# Nanobody substitutions against an SH3 domain-containing protein

The target was an SH3 domain-containing protein from Bacilli.

Target sequence: MQLKVVENHDGEGIFPTFKKGTLVQEPTPCSHYAHWVSVTIDGHSTYISEDYIDGELLNCDYNPTELITKKGEKVQLLLAVYEWALVKNELGAVGWLPFAKLTSCQA

Starting nanobody: ELQLVESGGGLVQAGGSLTVSCAASGRGFSRYFLGWSRQAPGKERELVAGITSYGFAFYADSVKGRFTISRDNAKNTLYLQMNSLKPEDTAMYYCAAYEPIVRLDKPLDEADYWGQGTQVTVSG

The predicted pose of the binder on its target:
Amino acid sequence: MQLKVVENHDGEGIFPTFKKGTLVQEPTPCSHYAHWVSVTIDGHSTYISEDYIDGELLNCDYNPTELITKKGEKVQLLLAVYEWALVKNELGAVGWLPFAKLTSCQA
Amino acid sequence: ELQLVESGGGLVQAGGSLTVSCAASGRGFSRYFLGWSRQAPGKERELVAGITSYGFAFYADSVKGRFTISRDNAKNTLYLQMNSLKPEDTAMYYCAAYEPIVRLDKPLDEADYWGQGTQVTVSG
């Protein structure tokens, strides 16, 4: 599924891929996104959807790195998680973008 | 657990329009990614339209500009407006719901919940 970027996005930092079963510490509700929480994972402060957490553990591998993009770029949609999309650009780079900065090809 | 029931299918002439609906019962409708998939005889099921929990809609190339997906979270209802129908659109149409982490790099034939389908037949 291909989408187009409608607004530049400057990503926050590069994160490692956290493995399934890693401890998720101190979840705190996010004010902007109802199903996302601020957490600490392996000493990294980041955000995650509540649906990635089972008890206190990651239920799948997770990399929170956001994709740096410019308006007009085409991206392949990989995952949809509430307000955020995991996408791959034409160079093969993978990262998160908010759906608010994306459009479909609907006429 | 979510239960899904489609309605509104039928026979329509080529060039015509039809709206199919999906009524959901159970908890948490508003949090699901929802979709319409179709399966024609002898073909694999394909996702034709999807909509996120907050209303971002997307479409397969074969239906772009002709189909419109929408959801009403207050009524627990998903809709598909189909315009400019072609004989190739003849299929069983299924309502689908996905847990909020939805893989879109593979065929979406692995929904967490499916309806039983409604037949759309385009004569023409």

All structures and binding effects described here came from computation rather than measurement.

## Round 1: S53N

With S53N in CDR2, the nanobody came out behind the starting design in the prediction. Serine had only grazed target Y82, and the asparagine variant could not be placed reliably on the target, leaving the setback unexplained. The start remained the incumbent.

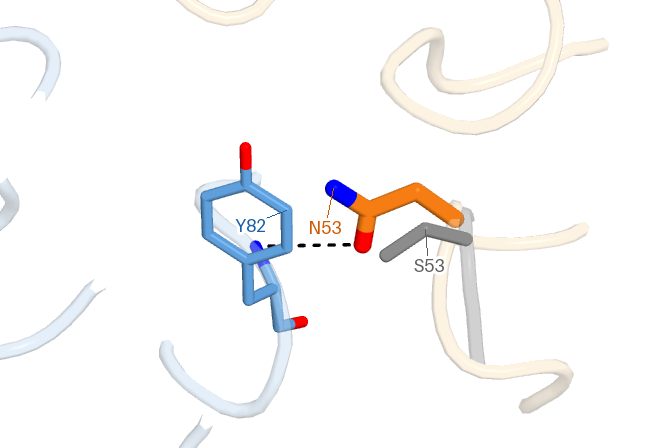
S53N beside target Y82, with the old side chain gray, the new one orange and target residues blue. Each close-up shows one of several predicted models, with close polar atoms joined by dashes; only those that persist from model to model count as bonds in the text.

## Round 2: A57T

A57T, also in CDR2, was expected to give a weaker binder and was dropped. Alanine had lightly touched target S104. The branched threonine may have been awkward for the loop, but there was no dependable model of the complex to check this against.

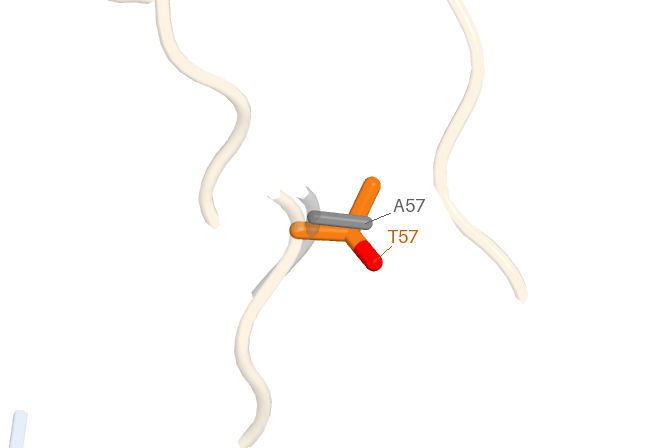
A57T, with no target residue close enough to be drawn.

## Round 3: R31S and I101L

Pairing R31S in CDR1 with I101L in CDR3 put the design behind in the prediction, so the incumbent stayed. Binder R31 had formed a salt bridge with target D51 and rested against target Y82, while binder I101 also touched that aspartate. Serine could not supply the charge, but the variant's binding mode was uncertain and neither substitution could be blamed alone.

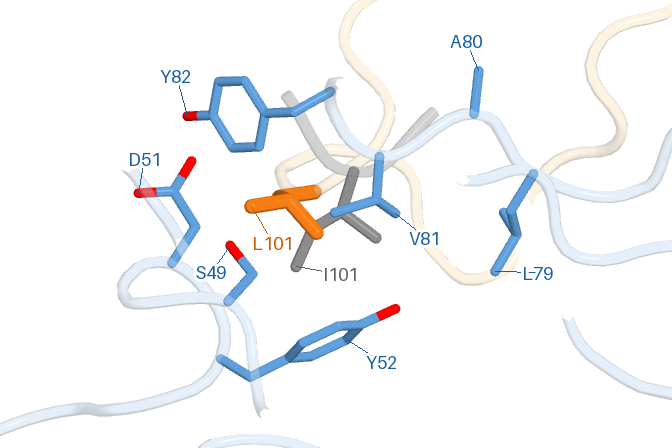
I101L among target residues including D51, Y52, V81 and Y82.

## Round 4: F56K and P107L

The combination of F56K in CDR2 and P107L in CDR3 came out far ahead in the prediction and became the incumbent. Phenylalanine had packed against target L3, F99, L102 and T103. Lysine kept the F99 contact and hydrogen-bonded to the backbone of target F99 and L102. At binder position 107, proline had made no steady contact, whereas leucine brushed target L86.

Elsewhere, binder F33 gained packing against target L77 and F99, binder F58 exchanged target M1 for L102, and binder I101 left target D51. This round alone could not divide the credit between the substitutions.

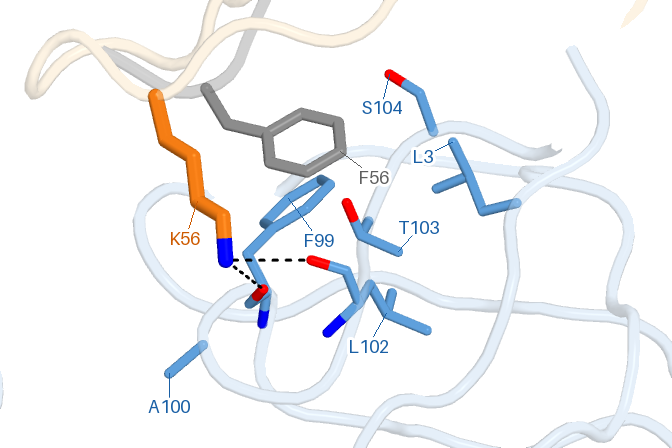
F56K near target L3, F99, L102 and T103.

## Round 5: Y54R

Y54R in CDR2 fell behind the new incumbent in the prediction and was discarded. Tyrosine had lain against target Y82 and E83. Arginine formed a salt bridge with the glutamate but lost the target tyrosine, suggesting that aromatic packing was worth more here than an added charge pair.

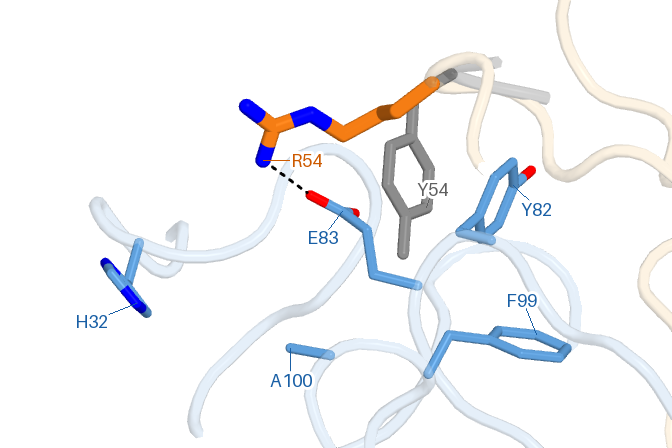
Y54R with target Y82, E83 and F99.

## Round 6: G50F

The G50F variant, altered in CDR2, was expected to be a much weaker binder and was not kept. Glycine had just reached target M1, and no reliable complex emerged with phenylalanine. A site that had held no side chain may have lacked room for a ring.

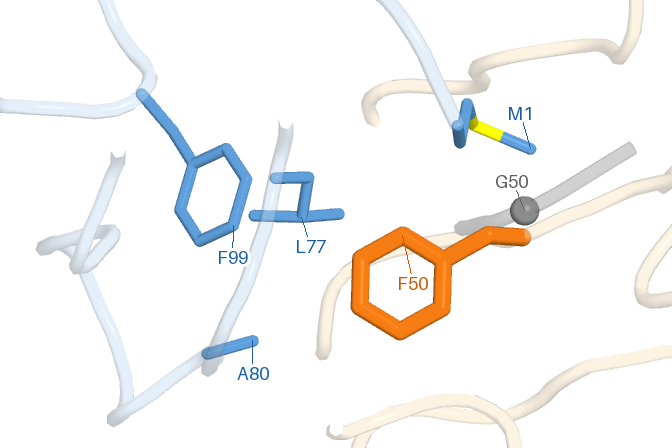
G50F near target M1, L77, A80 and F99.

## Round 7: E99D

E99D in CDR3 came out behind in the prediction, and glutamate was retained. It had skimmed target L79 and A80, while the shorter aspartate made no steady contact. Binder V102 also lost its backbone hydrogen bond to target Y52 and its packing against target W96, so shortening the side chain may have unsettled the loop despite preserving its charge.

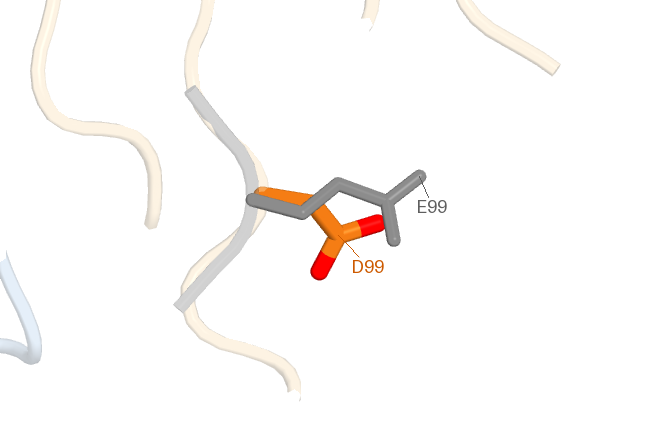
E99D, with no target residue near enough to appear.

## Round 8: T52P

With T52P in CDR2, a much weaker binder was expected, and the incumbent stood. Threonine had sat against target F99, but the proline variant had no trustworthy placement. Proline restricts the backbone and lacks an amide hydrogen, either of which could have distorted CDR2.

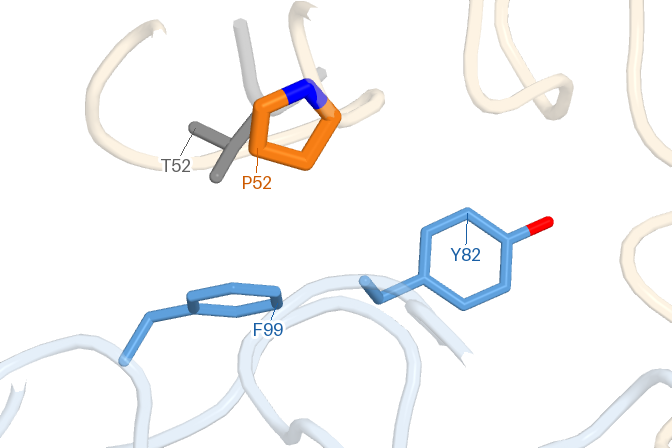
T52P beside target Y82 and F99.

## Round 9: P100R

P100R in CDR3 landed far behind in the prediction and was rejected. Proline had packed against target V81 and Y82. Arginine kept the Y82 packing and added a salt bridge with target D51, a hydrogen bond to target Y82 and a backbone hydrogen bond to target Y52. However, the target V81 contact disappeared, as did binder V102's backbone bond to target Y52. Proline's fit and rigidity plausibly mattered more than the new polar contacts.

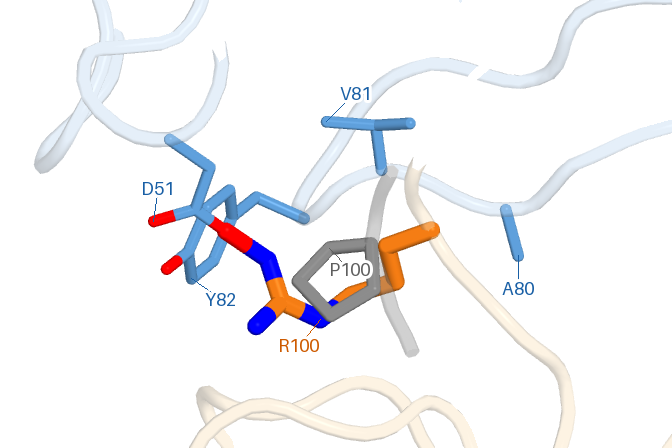
P100R with target D51, A80, V81 and Y82.

## Round 10: S53I

S53I in CDR2 was expected to make the nanobody a weaker binder and was set aside. Isoleucine turned serine's glancing touch on target Y82 into fuller packing, but binder F33 lost contact with target L77. The local gain may have come at the expense of the fit elsewhere.

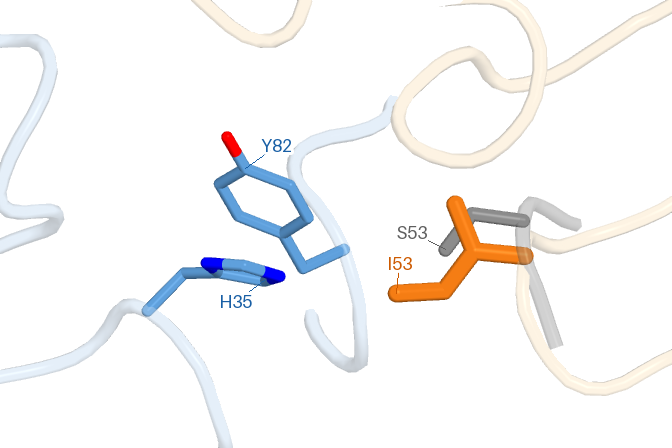
S53I near target H35 and Y82.

## Round 11: R31T and A57F

Together, R31T in CDR1 and A57F in CDR2 came out far behind in the prediction, and neither was kept. Arginine had formed a salt bridge with target D51 and both packed against and hydrogen-bonded to target Y82, while alanine had grazed target S104. Lost charge or added bulk could have contributed, but no credible complex was obtained and the effects could not be separated.

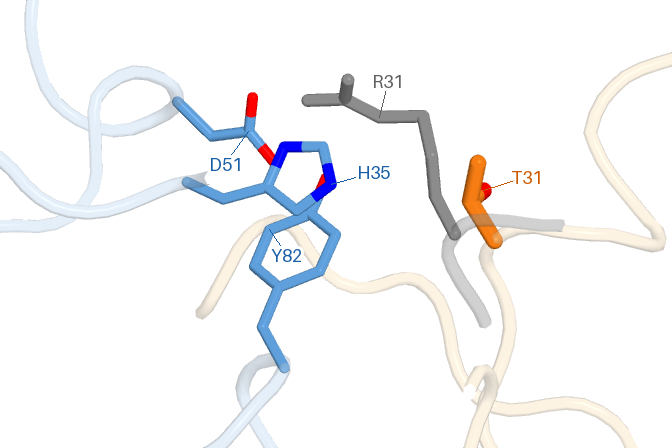
R31T with target H35, D51 and Y82.

## Round 12: R31L and Y59L

The design carrying R31L in CDR1 and Y59L in CDR2 was expected to be a weaker binder and went no further. Binder L31 still packed against target Y82 but lacked arginine's hydrogen bond to it and the salt bridge with target D51. Binder position 59 kept its backbone hydrogen bond to target S104. The contacts pointed toward R31L as the cause, although the pair did not isolate it.

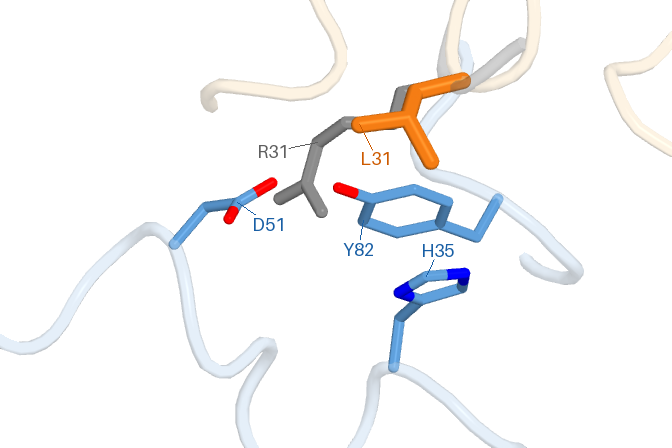
R31L beside target H35, D51 and Y82.

## Round 13: K56F

K56F, restoring the starting CDR2 residue, came out ahead in the prediction and became the incumbent. The binding pose shifted, and lysine's hydrogen bonds gave way to packing against target L3, F99, L102, T103 and S104, a largely hydrophobic patch that apparently suited the ring. Binder F58 gained target M1 and L77, and binder P100 gained target D51. Meanwhile, binder F33 lost target L77 and F99, and binder L47 lost target M1.

This design differed from the start only by P107L, which therefore accounted for the advance in round 4. Its faint target contact explained little, so an effect on CDR3 shape seemed possible.

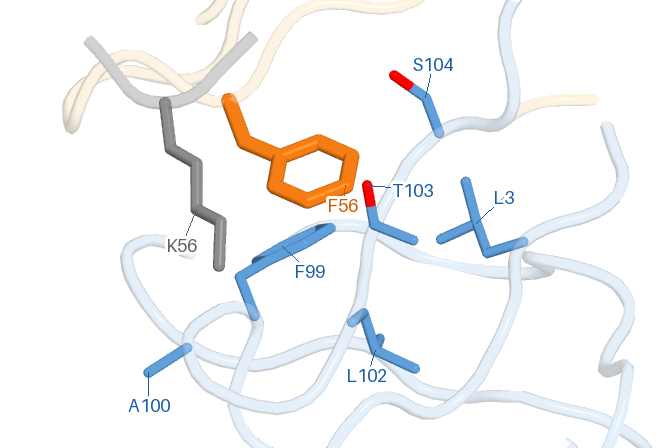
K56F among target L3, F99, L102, T103 and S104.

## Round 14: R31H

R31H in CDR1 was expected to yield a much weaker binder and was dropped. Arginine had packed against target H35 and Y82 and paired with target D51, whereas histidine scarcely reached Y82. Binder P100 also lost target D51. New contacts from binder F33 and P100 to target Y82, and from binder Y54 to target E83, did not compensate. Shorter and mostly neutral, histidine was probably a poor partner for the aspartate.

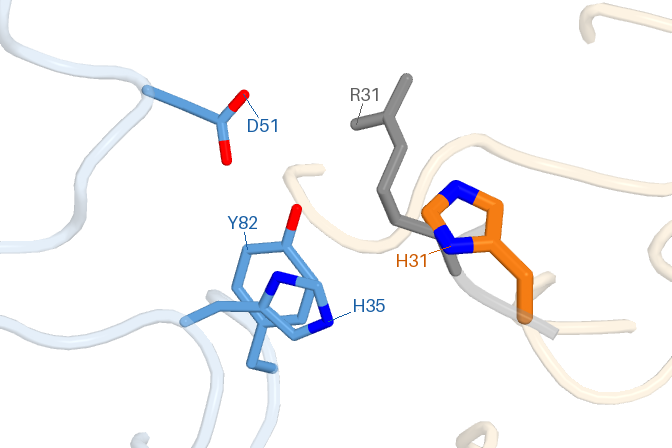
R31H near target H35, D51 and Y82.

## Round 15: R31K and E110S

R31K in CDR1 with E110S in CDR3 came out about level in the prediction, leaving the incumbent in place. Lysine only brushed target Y82, without arginine's packing or its salt bridge to target D51. Binder position 110 made no steady contact either way. Positive charge near the aspartate may have sufficed, or E110S may have offset a loss.

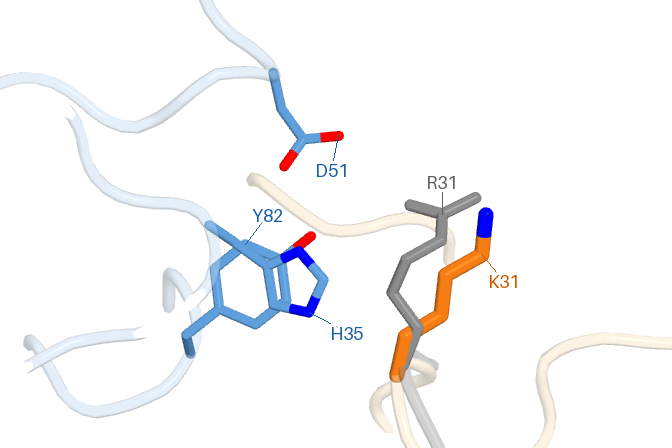
R31K alongside target H35, D51 and Y82.

## Round 16: L104I

L104I in CDR3 was expected to give a stronger binder and was carried forward. Both isomers packed against target L77, L78 and L79 and made a backbone-to-backbone hydrogen bond with L78, while only leucine reached target A80. The contacts thus did not explain the gain. Isoleucine's preference for extended backbones may have helped the loop pair with this target strand.

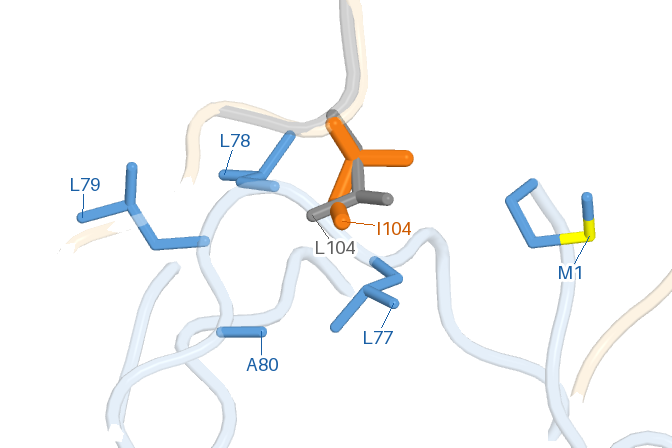
L104I beside target L77, L78, L79 and A80.

## Round 17: F56Y

F56Y in CDR2 finished behind in the prediction and was not adopted. Tyrosine hydrogen-bonded to the backbone of target F99 and packed against target F99, A100 and L102, but gave up target L3, T103 and S104. Binder F58 gained target L3 and F99, and binder framework residue K64 hydrogen-bonded to the backbone of target C105. As with lysine, polar bonding seemed a poor exchange for phenylalanine's packing.

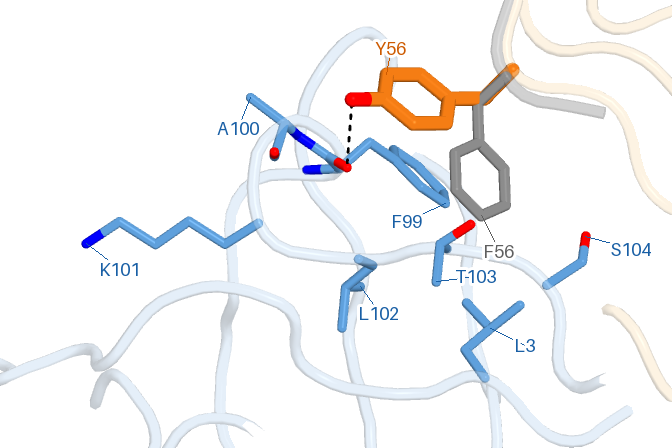
F56Y with target L3, F99, A100 and L102.

## Round 18: S53W

With S53W in CDR2, the design roughly tied the incumbent in the prediction, so serine stayed. Tryptophan spread across target A80, V81 and Y82, where serine had only grazed the last. Binder Y54 gained a hydrogen bond to target E83, and binder I101 reached target L79. Why these additions brought no net benefit was unclear.

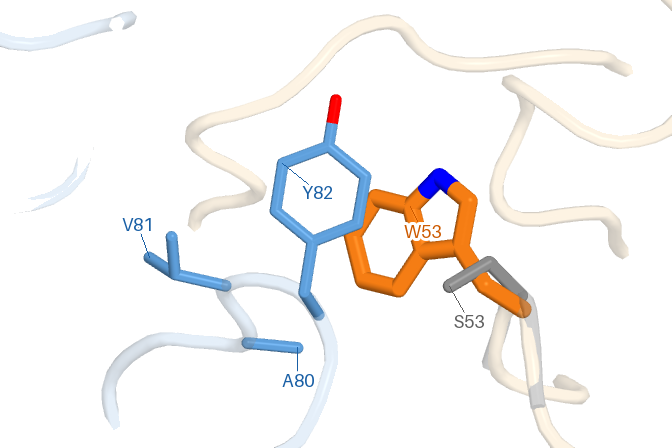
S53W near target A80, V81 and Y82.

## Round 19: S53L and Y54F

The neighbouring CDR2 substitutions S53L and Y54F were expected to produce a weaker binder, and neither was retained. Leucine packed more fully against target Y82, and phenylalanine preserved tyrosine's contacts with target Y82 and E83. Binder I101 exchanged target D51 for L79, binder V102 gained target A80, and binder F56 lost target S104. These scattered changes singled out neither substitution.

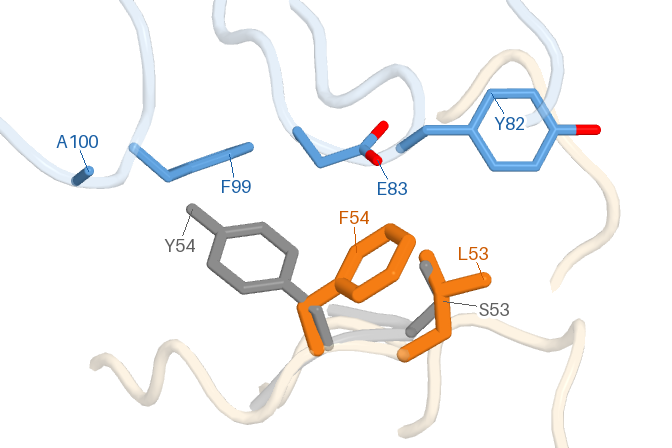
S53L and Y54F with target Y82, E83, F99 and A100.

## The final design: L104I and P107L

The best design overall came from round 16 and differed from the start by L104I and P107L. It was expected to be a much stronger binder than the start, and its interface was modelled with confidence.

Final nanobody: ELQLVESGGGLVQAGGSLTVSCAASGRGFSRYFLGWSRQAPGKERELVAGITSYGFAFYADSVKGRFTISRDNAKNTLYLQMNSLKPEDTAMYYCAAYEPIVRIDKLLDEADYWGQGTQVTVSG

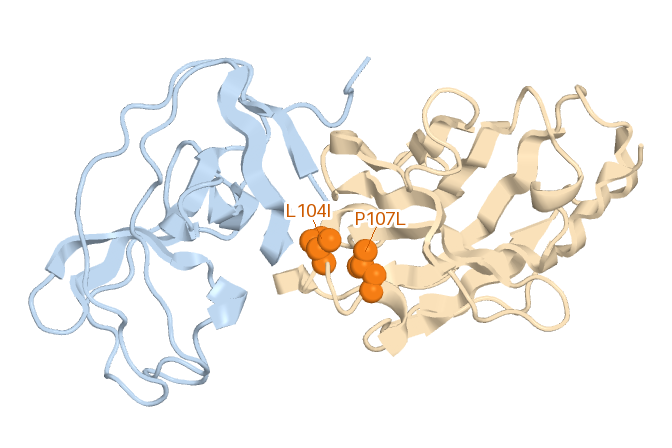
The final complex, with the target pale blue, the binder pale orange and the L104I and P107L side chains as orange spheres.

## What the predictions favored

In CDR3, the predictions favored hydrophobic residues and backbone pairing along the target's L77–V81 strand. Binder V102 and I104 hydrogen-bonded to target A80 and L78 respectively, with binder P100, I101 and R103 adding packing. Isoleucine was preferred over leucine at binder position 104, and leucine over proline at 107.

In CDR2, they favored phenylalanine at 56 against target L3, F99 and L102, threonine at 52 against target F99, and tyrosine at 54 against target Y82 and E83. In CDR1, position 31 appeared to need a long, positively charged side chain near target D51, with arginine best supported.

They disfavored polar groups on the side chain at binder position 56, a bulky ring at 50, proline at 52, threonine at 57, aspartate at 99 and arginine at 54 or 100. No tested replacement for binder S53 helped, and an added salt bridge or hydrogen bond was no reliable sign of stronger predicted binding.